Side-chain requirements for a nanobody against a Chryseobacterium peptidase A2 domain-containing protein

A surface that mixes exposed hydrophobic side chains with polar and charged groups poses a chemical problem: a binder must cover the former without stripping the latter of their hydrogen bonds. The site considered here, on a peptidase A2 domain-containing protein from Chryseobacterium, is such a surface.

The target sequence, possibly one domain of the protein, is: MKHVVTFLVLLFYIAVSAQKAPTILPFSLENNSIYVHCKVNETDSIKFLFDTGADGSVININSKKKVPLQIGGKSQNRGSNGTNTVDYSNHNTIQFGDIQKKEIQFTLIPYESAHFDGVFGTDLMKGKTIEINYHKKEIRFMKKATSLLIWQDMRK

The starting nanobody (VHH) is: QVQLVESGGGSVQAGGSLRLSCAASGKTSGIIVMGWFRQAPGKEREGVAALDTGDGDTYYADSVKGRFTVSLDNAKNTVYLQMNSLKPEDTALYYCAAYVLVPISPGGYTIERYWGQGTQVTVSA

The predicted pose of the binder on its target:
């Protein structure tokens, strides 16, 4: 009798664990911009501008004391002053809520007088459907069903 | 826009192992799934394994579960297929595939699929 009850509880746990709950990430809204907190390479939480218009994610050079990054290369960044060479860092891990993404590239850009440590770009939203709730000041990250649908198509 | 180059195929005896590699180049930032198909002589091409590049979730055909492992090295944009306990029925031409999520205006997406040239795996009894 007790072994049967334990088995049923275990099966229920396994079934529940197969359906990931959405990650809830609180944000602050400051001058119509969204800011979230993330950990990079197991650091203390640092502040990111949440930017659905940015293809790649950025660490503000002025914050590199907070984040142990290795410079992985250089790229050219076109700005109002012409073309600048900027550094980037590879092989980073970022954590936000219960989401961890590995092998992230950050571009290193100086943001003068900025009160944020980085830019959270669409590269970090890959594989997720995003819902922004301005009333609760929360972002929900939900797994897209896209990879499962692709797999199902691969099997036909 | 995306090029895929497979390597690592060959001949082995049943019970042996092989590791296939597939290196992606070009516009790789939009790749959301990488995976492997195979086609045995006289059969239709079938999906073998796939990996979600965003969260690392993996998918396997029942016939290969527990024997094959798909993995990714993001820095090299390379997916691997470790094939253990190989059987004669695993003999096939193995193809790498990459699925790219391409944004379209206004605010939608389409999915493009890219193929490698294939690498032969032959398993003798």
């Amino acid at each position: 009798m007790k072994h049967v009850v334990t088995f049923l509880v275990l099966l229920f746990y396994i079934a529940v664990s197969a359906q990931k709950a959405p990650t809830i990430l609180p944000f602050s809204l400051e001058n119509n911009s969204i800011y979230v907190h993330c950990k990079v390479n197991e650091t203390d939480s640092i502040k990111f501008l949440f930017d659905t218009g940015a293809d790649g994610s950025v660490i503000n050079i002025n914050s590199k004391k907070k984040v142990p990054l290795q410079i992985g290369g250089k790229s050219q960044n076109r700005g109002s002053n012409g073309t600048n060479t900027v550094d980037y860092s590879n092989h980073n891990t970022i954590q936000f809520g219960d989401i961890q993404k590995k092998e992230i590239q950050f571009t290193l850009i100086p943001y003068e007088s900025a009160h944020f440590d980085g830019v959270f770009g669409t590269d970090l939203m890959k594989g997720k459907t995003i819902e922004i709730n301005y009333h609760k000041k929360e972002i929900r990250f939900m797994k897209k069903a896209t990879s499962l649908l692709i797999w199902q198509d691969m099997r036909k | 826009q995306v090029q895929l180059v497979e390597s690592g195929g060959g001949s082995v005896q049943a019970g042996g192992s092989l590791r296939l590699s597939c290196a992606a180049s070009g516009k790789t930032s939009g790749i959301i799934v990488m995976g492997w198909f195979r086609q045995a002589p006289g059969k239709e091409r079938e999906g073998v394994a796939a990996l979600d590049t965003g969260d690392g979730d993996t998918y396997y055909a029942d016939s290969v579960k527990g024997r094959f492992t798909v993995s990714l090295d993001n820095a090299k944009n390379t997916v691997y297929l470790q094939m253990n306990s190989l059987k004669p029925e695993d003999t096939a031409l193995y193809y790498c595939a990459a699925y790219v999520l391409v944004p379209i205006s206004p605010g939608g997406y389409t999915i493009e699929r890219y193929w490698g040239q294939g690498t032969q795996v032959t398993v003798s009894a």

All structures and binding effects described here are computed estimates, not measurements. Residues are numbered sequentially along each chain, not by an antibody scheme. Every mutation is in the binder, and each trial starts from the best design so far, the incumbent.

Trial 1 combines G35L in CDR1, G54N in CDR2 and Y109W in CDR3. G35 grazes target M154, G54 grazes target K126, and Y109 has no consistent partner. The predicted effect on binding is detrimental, and the starting design stays. The variant cannot be placed reliably on the target, so contacts do not explain the loss.

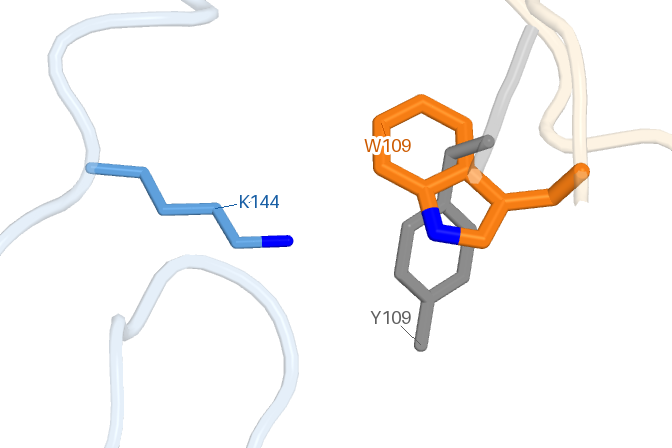
Y109W near target K144, overlaid on the earlier pose, with the old side chain gray, the new one orange and the target blue. Here and below, any dashes link polar atoms that lie close in one sampled model; the text counts only contacts that most of the models share.

Trial 2 makes Y59R in CDR2 and Y99L in CDR3. Y59 hydrogen-bonds to target S147 and lies against S147, L148 and W151, while Y99 covers target I150 and M154. Relative to the incumbent, the pair yields a much poorer predicted binder and is dropped. No dependable pose emerges. Removing both rings probably leaves this helical, largely hydrophobic patch poorly covered.

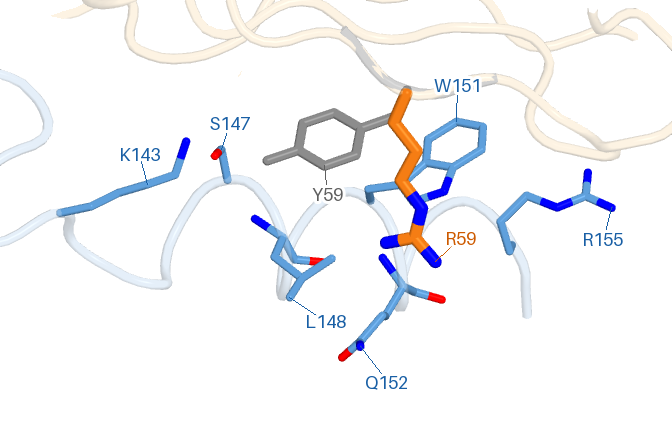
Y59R overlaid on the earlier pose, with target S147, L148, W151 and R155.

Trial 3 introduces the acids G54D and Y109E, where the glycine skims target K126 and the tyrosine has no regular contact. Modelled binding afterward is about the same, and the incumbent stays. The pose shifts, with salt bridges from binder D54 to target K101 and from binder D52 to target K143, while E109 finds no partner. The new charge pairs may only repay the cost of shedding water.

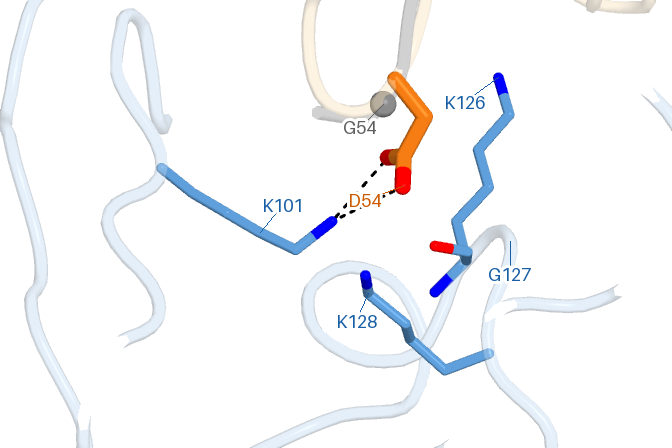
G54D with target K101, K126, G127 and K128.

Trial 4 pairs D52E in CDR2 with R113W in CDR3. D52 rests against target S147 and hydrogen-bonds to it, and R113 just reaches target D153. The computed effect is strongly detrimental, and neither is kept. The pose is uncertain. A longer acid may misalign the bond to the serine, but the tryptophan could equally be responsible.

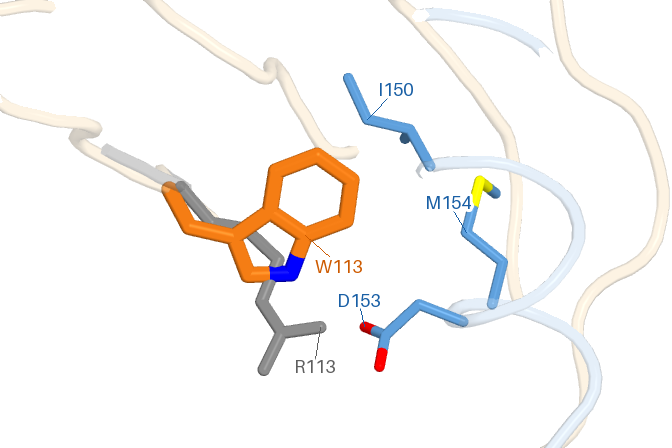
R113W overlaid on the earlier pose, with target I150, D153 and M154.

Trial 5 makes G30N in CDR1 with G54K and D55N in CDR2. Of the old residues, only G54 brushes the target, at K126. Relative to the incumbent, these mutations give a better predicted binder, and all are carried forward. None of the new side chains holds a lasting contact, but the pose shifts and CDR3 engages: binder I104 meets target M125, while binder S105 makes a backbone hydrogen bond to target T122 and binder P106 leans on the same threonine. The benefit appears indirect and cannot be assigned to one mutation.

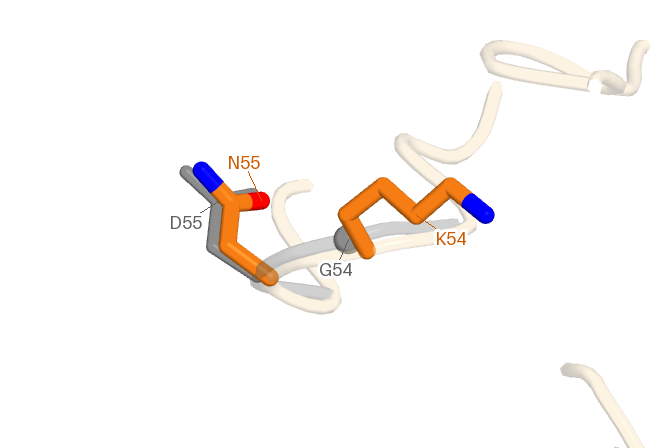
D55N and G54K, with the old binder overlaid on the new pose and no target residue close enough to draw.

Trial 6 combines Y59E with L101E in CDR3. Y59 covers target S147, L148 and W151 and hydrogen-bonds to S147 and the L148 backbone, while L101 lightly touches target T129 and A145. Predicted binding is much weaker, and the incumbent stands. The variant has no reliable pose. As with arginine, a charged side chain at position 59 plausibly cannot replace the ring, although neither substitution is tested alone.

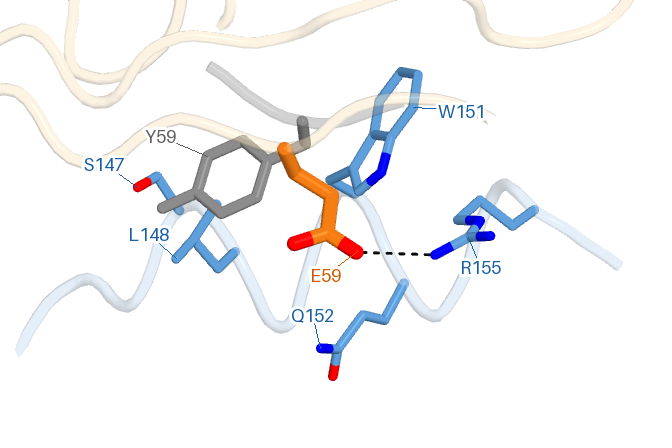
Y59E with target S147, L148, W151, Q152 and R155.

Trial 7 makes I32D in CDR1 together with Y99R. Both old residues lie against target I150, and Y99 also meets target M154. The expected effect on binding is severely detrimental, and the pair is discarded. No trustworthy placement results, but burying charges against isoleucine and methionine is a likely cost.

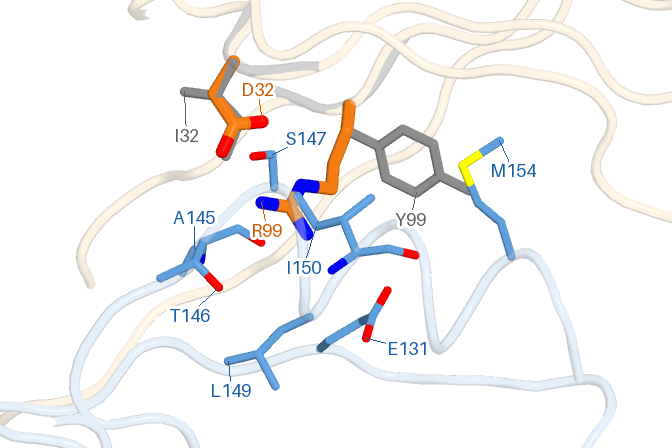
Y99R and I32D overlaid on the earlier pose, with target E131, S147, I150 and M154.

Trial 8 makes Y99W and G108S in CDR3. Y99 sits on target I150 and M154, and G108 skirts target M125, G127 and K128. The pair makes the nanobody a better predicted binder, and this variant becomes the incumbent. W99 keeps the same partners, and S108 hydrogen-bonds to the backbone of target M125 and G127. Binder I104 reaches target T52, and binder G107 pairs its backbone with target G127. Binder S105 and P106 release target T122, and framework E46 loses its salt bridge to target R155. A broader ring and a better anchored loop may both contribute.

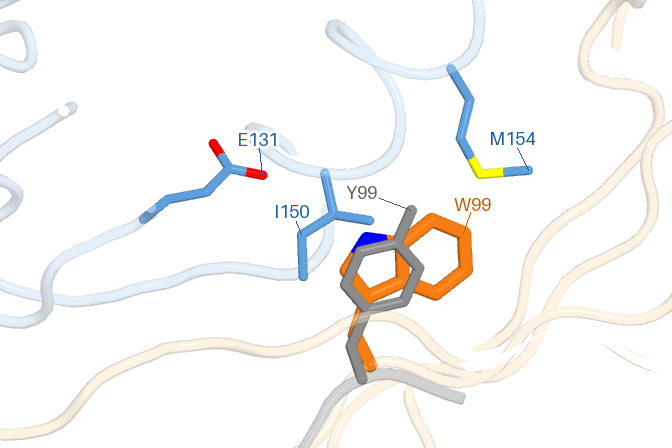
Y99W with target E131, I150 and M154.

Trial 9 combines A50L and D52F in CDR2 with T110E in CDR3. A50 nestles against target W151 and M154, D52 bonds to target S147, and T110 grazes target T129 and I130. Computed binding is far weaker, so the incumbent is retained. The pose is unresolved. Crowding at position 50 and loss of the bond to the serine are both plausible causes.

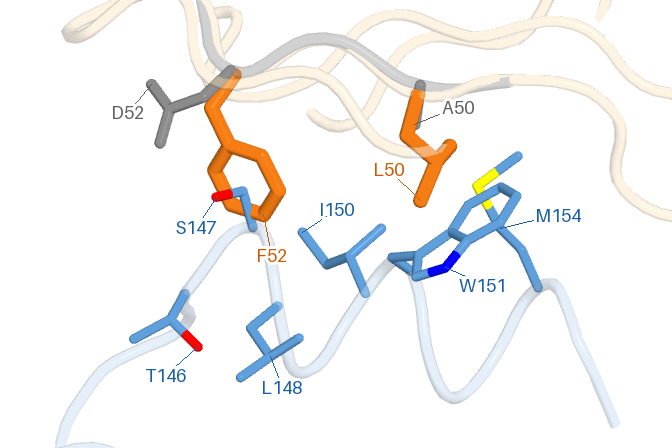
D52F and A50L overlaid on the earlier pose, with target S147, I150, W151 and M154.

Trial 10 makes W99E, L101A and Y109F. W99 covers target I150 and M154, and L101 brushes target T129 and A145. Y109 by now rests on target T129 and pairs its backbone with target K128 and I130. The predicted effect is strongly detrimental, and none is kept. No firm pose is obtained. Trading an indole for a carboxylate on a hydrophobic patch is the likeliest cause, though it is not isolated.

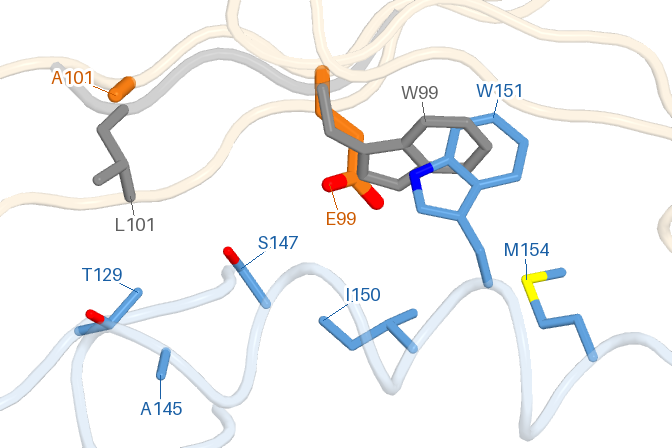
W99E and L101A with target T129, A145, I150 and M154.

Trial 11 makes I104L and T110I in CDR3. I104 contacts target T52 and M125, while T110 only skims target T129 and I130. Relative to the incumbent, the result is a better modelled binder, and both mutations are adopted. L104 lies against target T52, T122 and I130, and I110 against target I130 and I132. Binder I111 moves from target I150 to A145, binder R113 gains a salt bridge to target E131, and binder S108 trades its hydrogen bonds for packing against target M125. Fuller aliphatic coverage of the target's strand probably explains the gain.

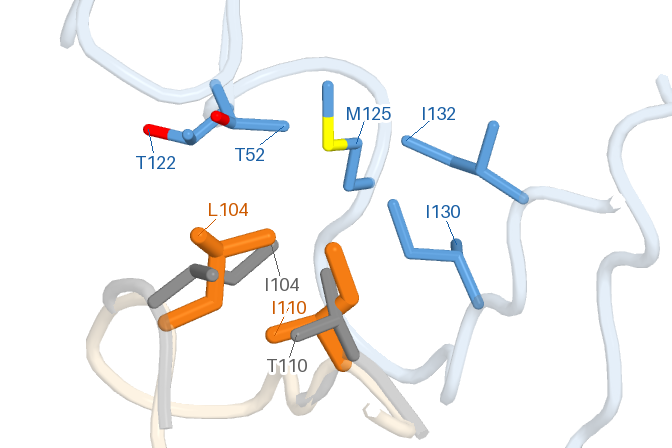
I104L and T110I with target T52, T122, M125, I130 and I132.

Trial 12 pairs A50K with G107Y. A50 abuts target W151 and M154, and G107 shares a backbone hydrogen bond with target G127. Binding is predicted to be much weaker, and the incumbent stays. Y107 keeps that bond and adds contact with target K126. K50 retains alanine's partners and bonds to the backbone of target S147, but binder Y59 loses its hold on that serine and its bond to target L148. Together with the A50L variant, this suggests that position 50 has little room to spare.

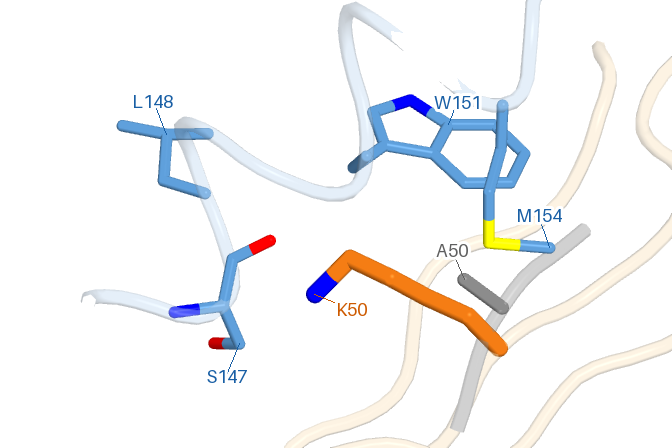
A50K with target S147, L148, W151 and M154.

Trial 13 makes L101F and Y109G. L101 is in marginal contact with target T129 and A145, and Y109 covers target T129 while pairing with the strand's backbone. The modelled effect is strongly detrimental, and both are dropped. G109 preserves the backbone bonds and F101 meets target T129. Binder G107 gains a backbone bond to target K128, while binder L104 leaves target T122. Glycine may sacrifice packing and make the loop costlier to order, although F101 could also contribute.

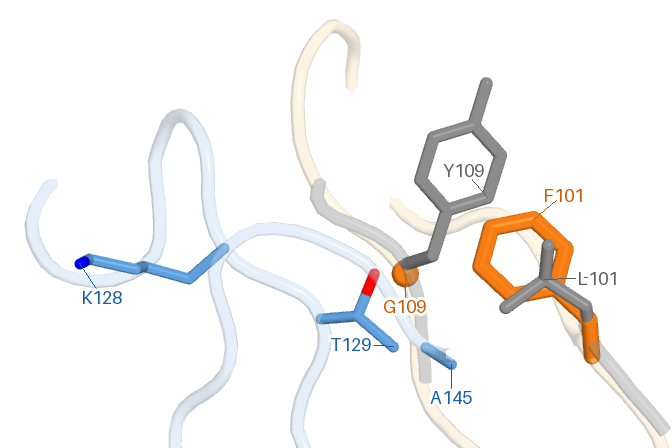
Y109G and L101F with target K128, T129 and A145.

Trial 14 combines Y59F, P106D and I110W. Y59 both covers and hydrogen-bonds to the target helix, P106 grazes target K126, and I110 sits on target I130 and I132. Relative to the incumbent, the set gives a far poorer predicted binder and is rejected. F59 keeps the packing but, lacking a hydroxyl, loses the hydrogen bonds. D106 meets target T122, and W110 exchanges target I130 for T52. Binder L104, G107 and S108 lose contacts, although framework E46 and G47 engage target R155. The missing hydroxyl, a disturbed CDR3 or both may be responsible.

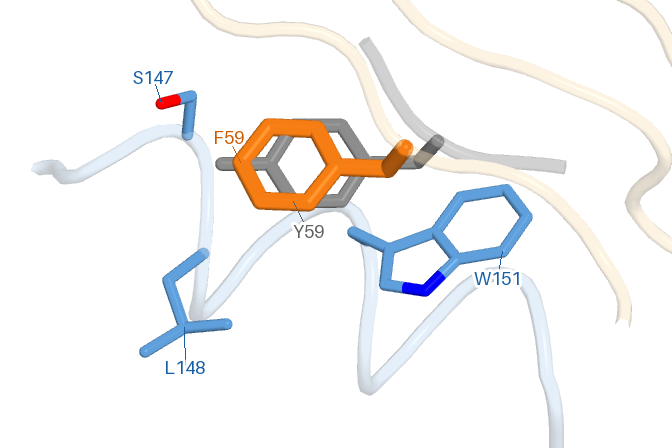
Y59F with target S147, L148 and W151.

Trial 15 makes S108G and R113K. S108 leans on target M125, and R113 forms salt bridges with target E131 and D153. Expected binding is about the same, and the incumbent remains. Both new residues touch the target only lightly. Binder S105 and P106 regain target T122, with P106 also reaching target D55, while binder L104 leaves target T52 and binder G107 loses its bond to target G127. Either these changes offset one another or the salt bridges contribute little.

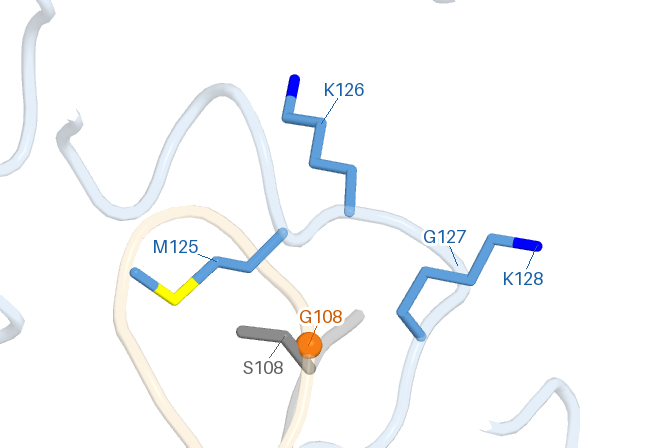
S108G with target M125, K126, G127 and K128.

The best design overall is that of trial 11, carrying G30N, G54K, D55N, Y99W, I104L, G108S and T110I. It is predicted to bind far better than the start, and its interface is modelled with confidence.

Its sequence is: QVQLVESGGGSVQAGGSLRLSCAASGKTSNIIVMGWFRQAPGKEREGVAALDTKNGDTYYADSVKGRFTVSLDNAKNTVYLQMNSLKPEDTALYYCAAWVLVPLSPGSYIIERYWGQGTQVTVSA

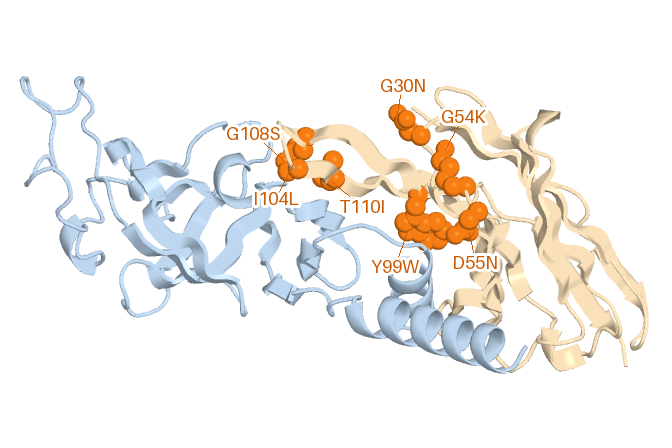
The whole final complex, with the target pale blue, the binder pale orange and side chains that differ from the start as orange spheres.

The predictions favor a binder that holds both the target's helical patch and its neighboring strand. On the helical patch, they favor hydrophobic residues at binder positions 32, 33 and 37 and a large aromatic at 99, together covering target I150 and M154, with framework G47 bonding to the M154 backbone. They also favor a small residue at binder position 50, aspartate at 52 and tyrosine at 59, whose ring and hydroxyl suit target S147, L148 and W151. Along the strand, they favor backbone pairing by binder G107, Y109 and I111 with target G127, K128 and I130, a ring at 109 over target T129, and medium aliphatic side chains at 104 and 110 over target I130 and I132.

Because mutations are tested in groups, these preferences remain inferences. Added peripheral salt bridges bring no clear predicted gain. The changes to avoid appear to be charges at binder positions 32, 59 and 99, extra bulk at 50 and 52, and glycine at 109.